Editing a nanobody against an anti-sigma factor antagonist

The target was an anti-sigma factor antagonist from Deferribacterales, with this sequence: MWEYKNEGGITTVITPPKSINYDTLEDFRKLVRELAESGCVKAVINMNRTIYIDSSGLGTLVKAAADLRHSGGDLRLAAVSPGITDILRITSLHKVLKVYKDTESALKSYG

The starting binder was a nanobody (VHH) of 117 residues: EVQLVESGGGLVQPGGSLRLSCVGSGRLNEILAIGWYRQAPGQEPEFLARIIVGDLLDYADSVKGRFTISRDLAKSTVYLQMDYLKPEDTAVYYCNALLTRRLSHAWGQGTQVTVSS

Co-folded model of the target and the binder:
């Protein structure tokens, strides 16, 4: 299940399940919509438990990042596994999604 | 599995235009990127253009400004519009999908484009 915690102000840490796929994405889309509507537009996705992501999941993360950027925020990834890092590189999505070593580093990147 | 079928190839004069279509079927949610390569006789395949998840576009420098990739989601179709064609563009054009599972590729059968007077 998708877990999340507000880190104060407009910043939220979101922790995806083990697999990010079509079946698990509806809760995330609802969360991003709610965060954007409430002005909590700075997100960190803590990928430390995530070992699988399909094209629906990647597309949803890219769209969420674009939506939050449009609202003055961003969506940044932390603790991405080597396998998912390879996917980001071969698709060139590492040029579009900001990736950090851990949640602390990603939170600090917001200033 | 993912199946790709190209169409729209043919003979065209230099300076002309052609639009290729690639119809996809099967497990389309596995596609991370879909696009076009070409191969002339005796050459290695050349990347041309692709659409990456999140509607991001990627073009080879050699065709930027002349070729445009687009898609129609309702028809599960990806298009390559080719303008200002040159004899050097003569090749078999392949649709290709990068799949999330093992980062493998699905290829179409190819469609011939010949640019000649």
């Amino acid at each position: 299940m998708w877990e999340y915690k507000n880190e104060g102000g407009i910043t939220t840490v979101i922790t995806p399940p083990k697999s990010i796929n079509y079946d698990t994405l509806e809760d995330f889309r609802k969360l991003v919509r709610e965060l954007a509507e409430s002005g909590c537009v700075k997100a960190v996705i803590n990928m430390n438990r995530t070992i699988y992501i399909d094209s629906s999941g990647l597309g949803t993360l890219v769209k969420a990042a674009a939506d939050l950027r449009h609202s003055g925020g961003d969506l940044r990834l932390a603790a991405v596994s080597p396998g998912i890092t390879d996917i980001l590189r071969i698709t060139s999505l590492h040029k579009v999604l900001k990736v950090y070593k851990d949640t602390e580093s990603a939170l600090k990147s917001y200033g | 599995e993912v199946q790709l079928v190209e169409s729209g190839g043919g003979l065209v004069q230099p300076g002309g235009s052609l639009r290729l279509s690639c119809v996809g079927s099967g497990r389309l949610n596995e596609i991370l990127a879909i696009g076009w390569y070409r191969q002339a006789p005796g050459q290695e395949p050349e990347f041309l253009a692709r659409i990456i998840v999140g509607d991001l576009l990627d073009y080879a420098d050699s065709v930027k400004g002349r070729f445009t990739i687009s898609r129609d989601l309702a028809k599960s179709t990806v298009y390559l519009q080719m303008d200002y064609l040159k004899p050097e563009d003569t090749a078999v054009y392949y649709c290709n999908a990068l799949l999330t599972r093992r980062l493998s590729h699905a290829w179409g059968q190819g469609t011939q484009v010949t640019v000649s007077s």

The site of interest on the target was largely helical. One stretch contributed Ser55, Leu58, Gly59, Val62 and Lys63, and another Asp86, Ile87, Ile90, Thr91, Leu93 and Val96, with the loop residues Tyr52, Ile53, Asp54 and Ser92 alongside. Both chains are numbered sequentially, without an antibody numbering scheme.

Every structure and outcome here was computed rather than measured. Each design was made from the best one so far, called the baseline, and compared with it. Edits always refer to the nanobody, which at the outset had no reliably predicted position on the target.

The first design combined Val53→Ile + Leu103→Ser, and it was predicted to bind less tightly than the baseline. It added a carbon to a hydrophobic side chain in CDR2 and replaced one in CDR3 with a small polar group. Neither complex was modelled with confidence, and the pairing left open which edit was responsible.

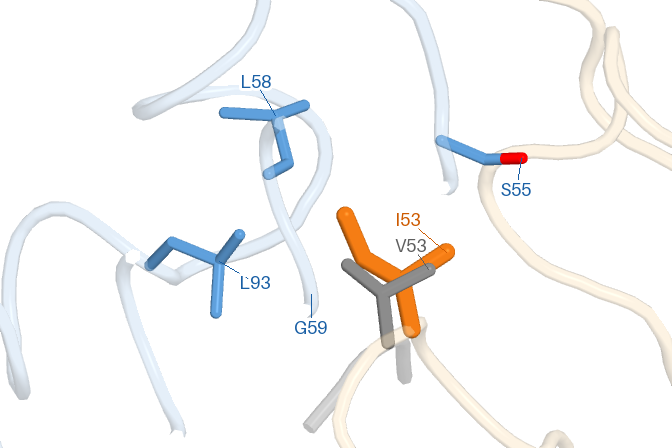
Val53→Ile near target Ser55, Leu58, Gly59 and Leu93, with the old side chain gray, the new one orange and the target's residues blue. In every panel, a dashed line is a polar contact in that particular model; the text counts only contacts that most of the models share.

With Val53→Leu, the modelled complex was less stable. Leucine kept this CDR2 position hydrophobic, but it is longer than valine and branches farther from the backbone. Shape may therefore have mattered, although there were no dependable contacts to confirm it.

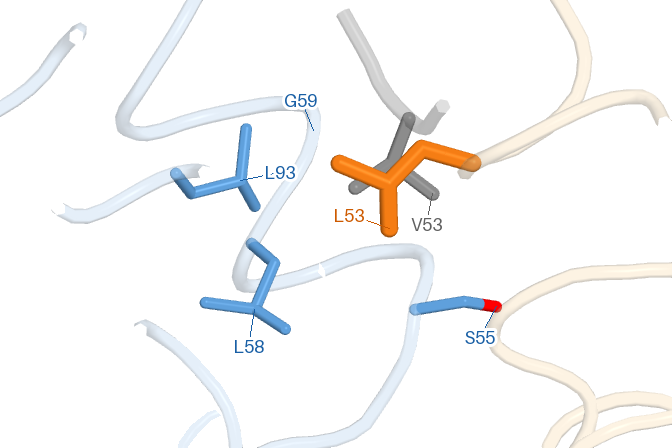
Val53→Leu near target Ser55, Leu58, Gly59 and Leu93.

Made on its own, Val53→Ile lowered the predicted affinity. The first design's loss thus did not require the serine at position 103. Isoleucine retains valine's branching next to the backbone, which suggested that even one extra carbon was unwelcome, though the binding geometry remained uncertain.

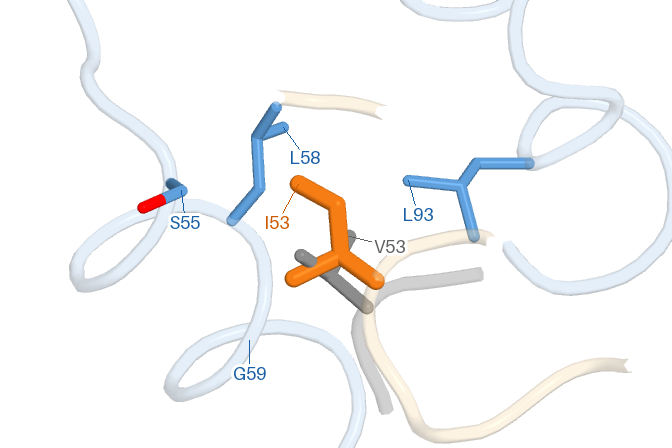
Val53→Ile alone, beside target Ser55, Leu58, Gly59 and Leu93.

Thr100→Phe came out level with the baseline in the predictions. A small hydroxyl-bearing residue in CDR3 became a large aromatic one, yet the nanobody still found no settled position. Extra hydrophobic surface generally helps only if it can be buried, and the edit was not kept.

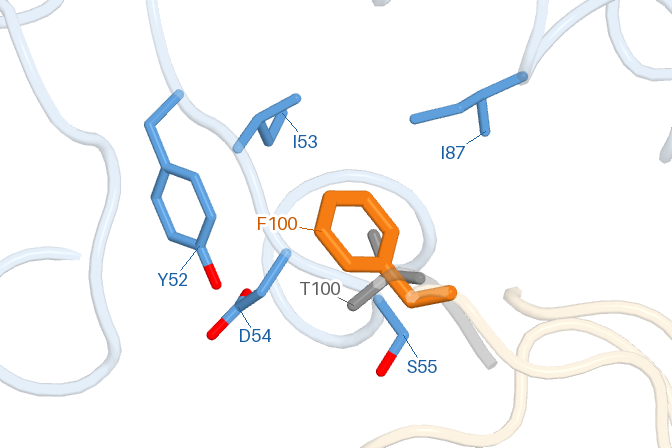
Thr100→Phe near target Tyr52, Ile53, Asp54, Ser55 and Ile87.

The Leu28→Phe + Leu32→Arg variant was computed to be a worse binder than the baseline. Two CDR1 leucines gave way to an aromatic ring and a long, positively charged side chain. Burying a charge without a partner is costly, but with no trustworthy structure and two simultaneous edits, the cause could not be assigned.

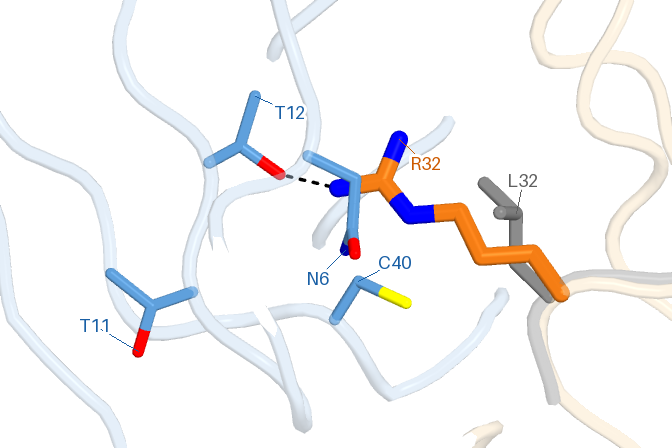
Leu32→Arg, with the old binder laid onto the new pose, near target Asn6, Thr11, Thr12 and Cys40.

After Leu32→Phe, the nanobody was expected to hold the target less tightly. This CDR1 edit preserved hydrophobicity while exchanging a branched side chain for a flat ring with no polar group. The placement was doubtful before and after, so contacts offered no explanation.

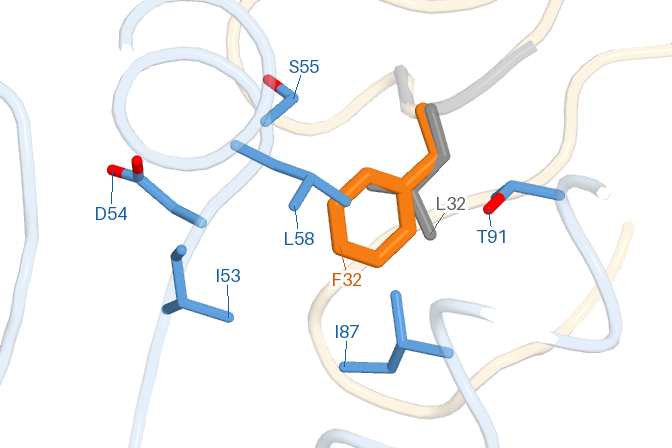
Leu32→Phe among target Ile53, Asp54, Ser55, Leu58, Ile87 and Thr91.

Asn29→Pro + Glu30→Pro made the predicted complex less stable. Consecutive prolines sharply restrict a backbone and remove its amide hydrogen-bond donors. They may have held CDR1 in an unsuitable shape, although the loss of two polar side chains could also have mattered, and no reliable model distinguished these possibilities.

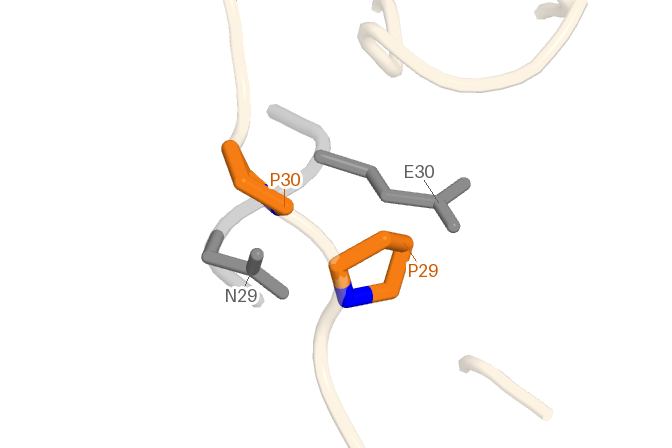
Asn29→Pro + Glu30→Pro, with the old binder laid onto the new pose and no target residue close enough to draw.

Leu32→Ile left the predicted affinity about where it was. The two residues are isomers, so this CDR1 edit moved a branch without changing size or polarity. That difference appeared to be tolerated, but the complex was still ill-defined, and leucine stayed in the baseline.

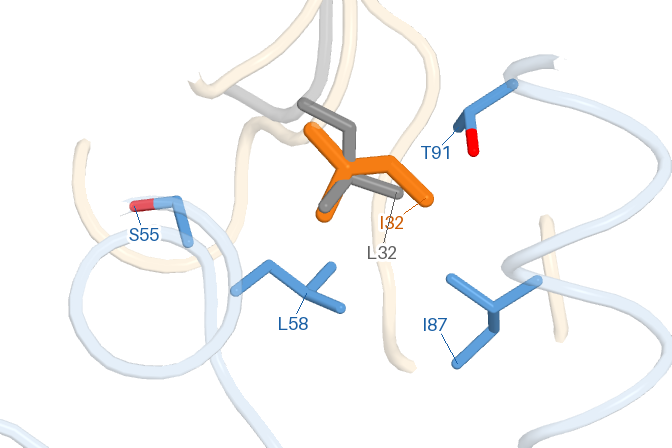
Leu32→Ile near target Ser55, Leu58, Ile87 and Thr91.

Leu103→Phe fell behind the baseline in the modelling. Both side chains are hydrophobic, so the ring's greater bulk or rigidity may have suited this CDR3 position poorly. Neither version docked convincingly enough to reveal a particular clash.

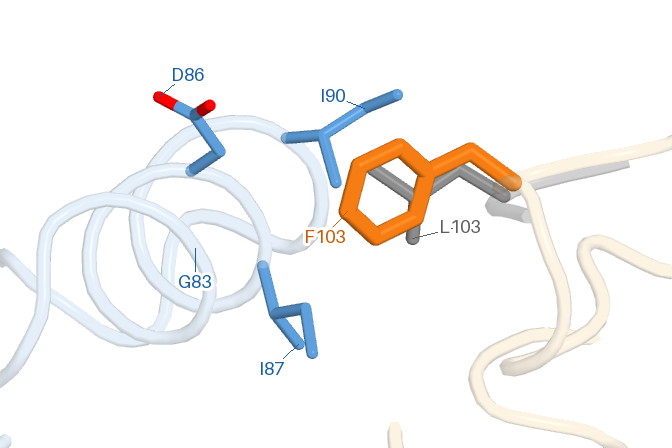
Leu103→Phe near target Gly83, Asp86, Ile87 and Ile90.

The Leu98→Thr variant was predicted to be a poorer binder. At the base of CDR3, threonine shortened the side chain, moved its branch next to the backbone and added a hydroxyl. Reduced hydrophobic reach was one plausible cause, though the uncertain models could not show a lost contact.

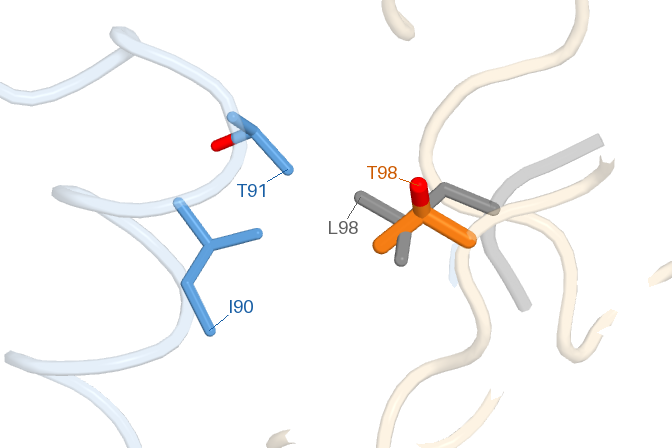
Leu98→Thr beside target Ile90 and Thr91.

Following Ile52→Arg, binding was predicted to loosen. A compact hydrocarbon side chain in CDR2 became long, flexible and charged, an unpromising exchange for a site rich in leucine and isoleucine. This reading rested on chemistry alone, since the nanobody's position remained unresolved.

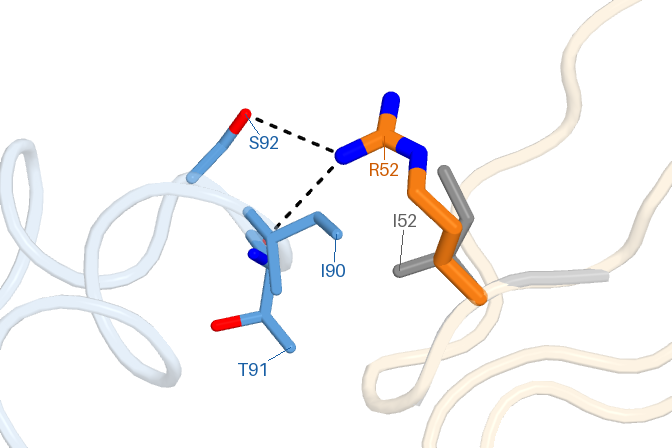
Ile52→Arg, with the old binder laid onto the new pose, near target Ile90, Thr91 and Ser92.

With Glu30→Ser, the computed complex was about as stable as before. Removing a negative charge and shortening this CDR1 side chain neither anchored the nanobody nor set it back. The glutamate seemed to contribute little, but with nothing gained by replacing it, it remained.

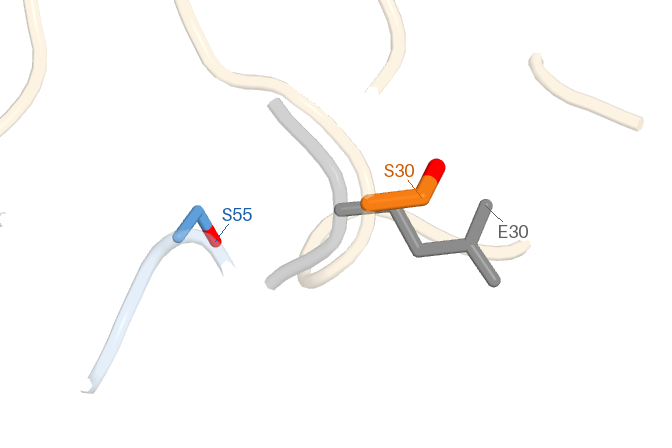
Glu30→Ser near target Ser55.

Leu98→Val reduced the expected affinity. Valine resembles threonine in shape but lacks its hydroxyl, so added polarity could not account for both results at this CDR3 position. Their shared shortness or branching was a likelier cause, again without firm contacts to check.

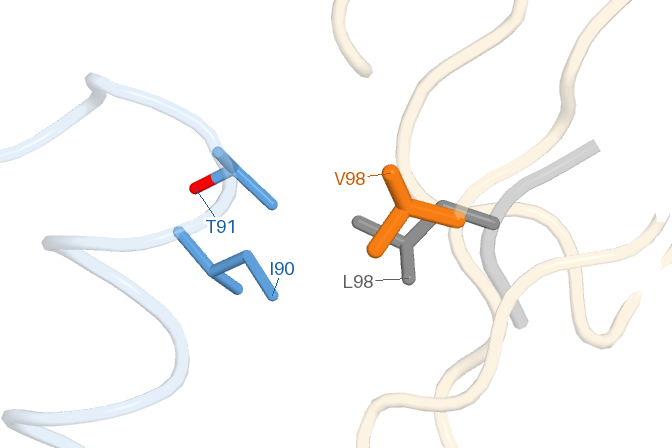
Leu98→Val beside target Ile90 and Thr91.

Val53→Tyr placed behind the baseline in the predictions, and its docking stayed uncertain. Isoleucine, leucine and tyrosine differ in shape and polarity, but all are larger than valine. Limited room at this CDR2 position was the simplest inference from their common outcome.

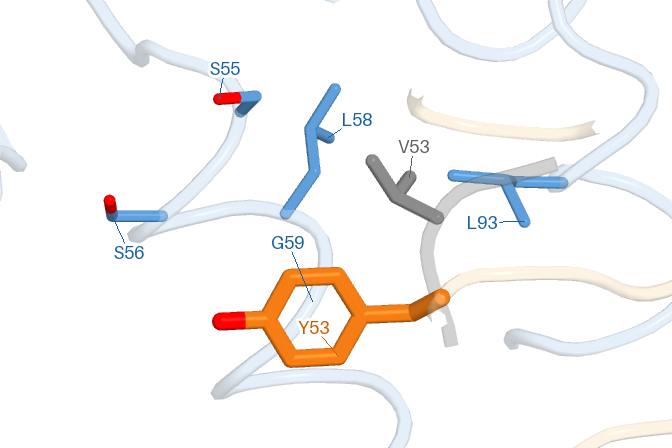
Val53→Tyr near target Ser55, Ser56, Leu58, Gly59 and Leu93.

The Asp55→Ile variant was predicted to be a better binder than the baseline. Where the aspartate version had no dependable placement, the nanobody now had a defined one, with its CDR2 residue Ile55 resting against target Gly59. A glycine in a helix has no side chain and leaves a shallow patch that a partner can cover. Isoleucine could plausibly do so without the cost of stripping water from a carboxylate. This design became the baseline.

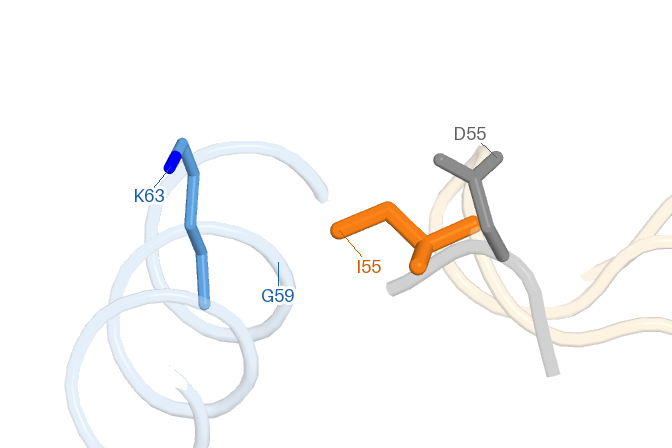
Asp55→Ile near target Gly59 and Lys63.

With Asp58→Glu added, the nanobody was expected to bind more tightly. The aspartate in CDR2 had made no consistent contact with the target, whereas the glutamate just grazed target Ser92. The charge was unchanged, so the extra methylene probably helped by bringing the carboxylate within reach of this polar loop residue. So light a touch was only a partial explanation, but the edit was carried forward with Ile55.

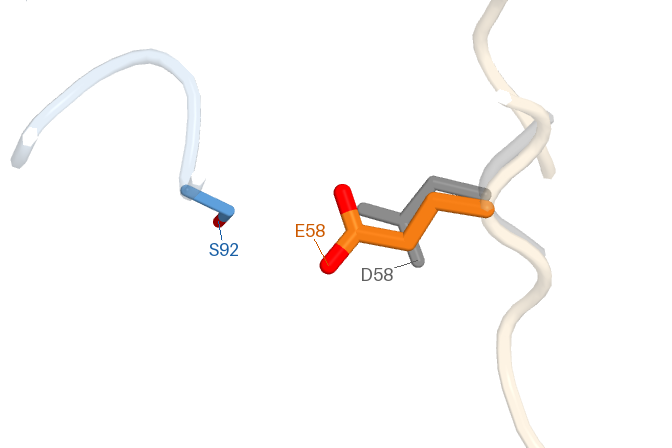
Asp58→Glu near target Ser92.

Ile31→Thr + Leu32→Tyr made the modelled complex more stable. In CDR1, residue 31 used its backbone to hydrogen-bond to target Ser55 both before and after. Leu32 had lain against target Ser55, Ile87 and Thr91. Tyr32 kept those contacts, extended them to target Asp54 and Leu58, and hydrogen-bonded to the backbone of target Ile53. Elsewhere, the nanobody's Glu58 gained a hydrogen bond to target Ser92.

Tyrosine appeared to suit a spot where hydrophobic side chains bordered an accessible backbone, offering a ring for the former and a hydroxyl for the latter. That hydroxyl might explain the contrast with phenylalanine, but phenylalanine had been tried on a different baseline and without Thr31. Neither edit was isolated, so the credit belonged to the pair, and both entered the baseline.

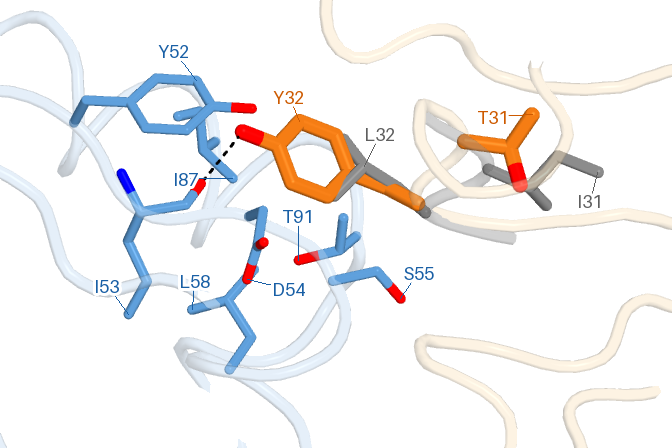
Ile31→Thr + Leu32→Tyr among target Tyr52, Ile53, Asp54, Ser55, Leu58, Ile87 and Thr91.

Arg102→Gly kept the predicted affinity near the baseline. Neither residue at this CDR3 position engaged the target in a lasting way, which probably explained why deleting a long, charged side chain mattered so little. The edit was not retained.

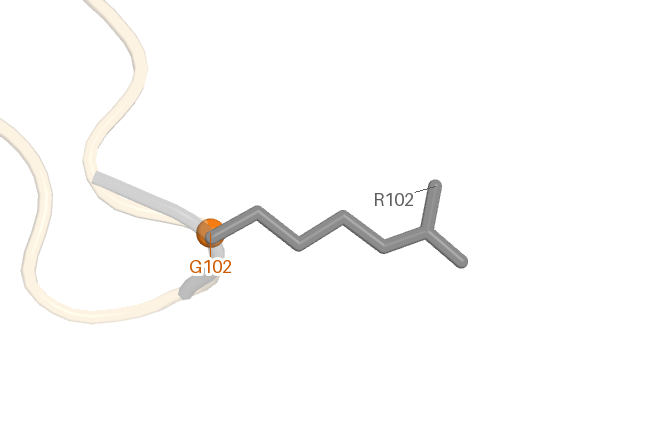
Arg102→Gly, with no target residue close enough to draw.

The best design overall carried Ile31→Thr + Leu32→Tyr + Asp55→Ile + Asp58→Glu. It was predicted to bind far better than the starting nanobody, and its interface was modelled with confidence.

Its sequence was: EVQLVESGGGLVQPGGSLRLSCVGSGRLNETYAIGWYRQAPGQEPEFLARIIVGILLEYADSVKGRFTISRDLAKSTVYLQMDYLKPEDTAVYYCNALLTRRLSHAWGQGTQVTVSS

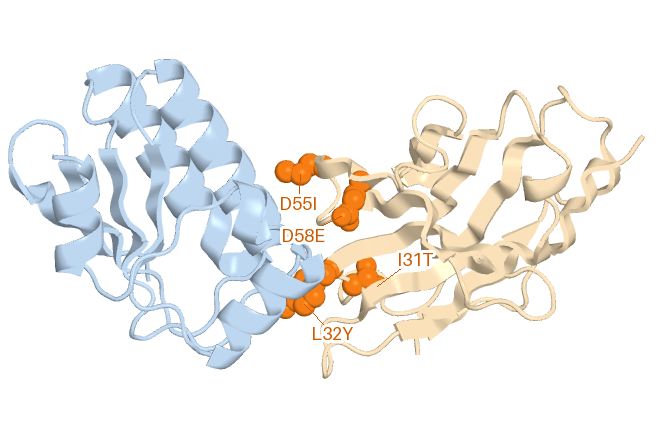
The whole final complex, with the target pale blue, the binder pale orange and the side chains that differ from the start as orange spheres.

For this target, the predictions favored a hydrophobic center with hydrogen bonds around its edge. CDR2 supplied much of that center: Ile52 met target Thr91 and Leu93, Val53 met target Leu58 and Gly59, Ile55 covered target Gly59, and Leu56 met target Val62 and Val96. From CDR3, Leu98 rested on target Ile90, and Leu103 on target Asp86, Ile87 and Ile90. Aliphatic side chains were the preferred kind here, with a small one at binder position 53 and leucine's length and shape at 98 and 103.

At the edge, the models favored polar groups that could reach a partner. The nanobody's Tyr32, introduced with Thr31, combined broad packing with a hydrogen bond to the target's Ile53 backbone, while the backbone of Thr31 bonded to target Ser55. Its Glu58 reached target Ser92, and its Arg50, never edited, bonded to that same serine and to the backbone of target Ile90 while lying against target Thr91.

The predictions argued against enlarging binder residue 53, shortening 98, placing a charge at 52 or 55, putting phenylalanine at 32 or 103, and pairing prolines at 29 and 30. Those comparisons involved uncertain placements, so their structural reasons were tentative. Single edits at binder positions 30, 100 and 102 made little difference. Above all, the predictions favored closely fitted hydrophobic cover for the target's helices, together with polar side chains long enough to reach its neighboring loops.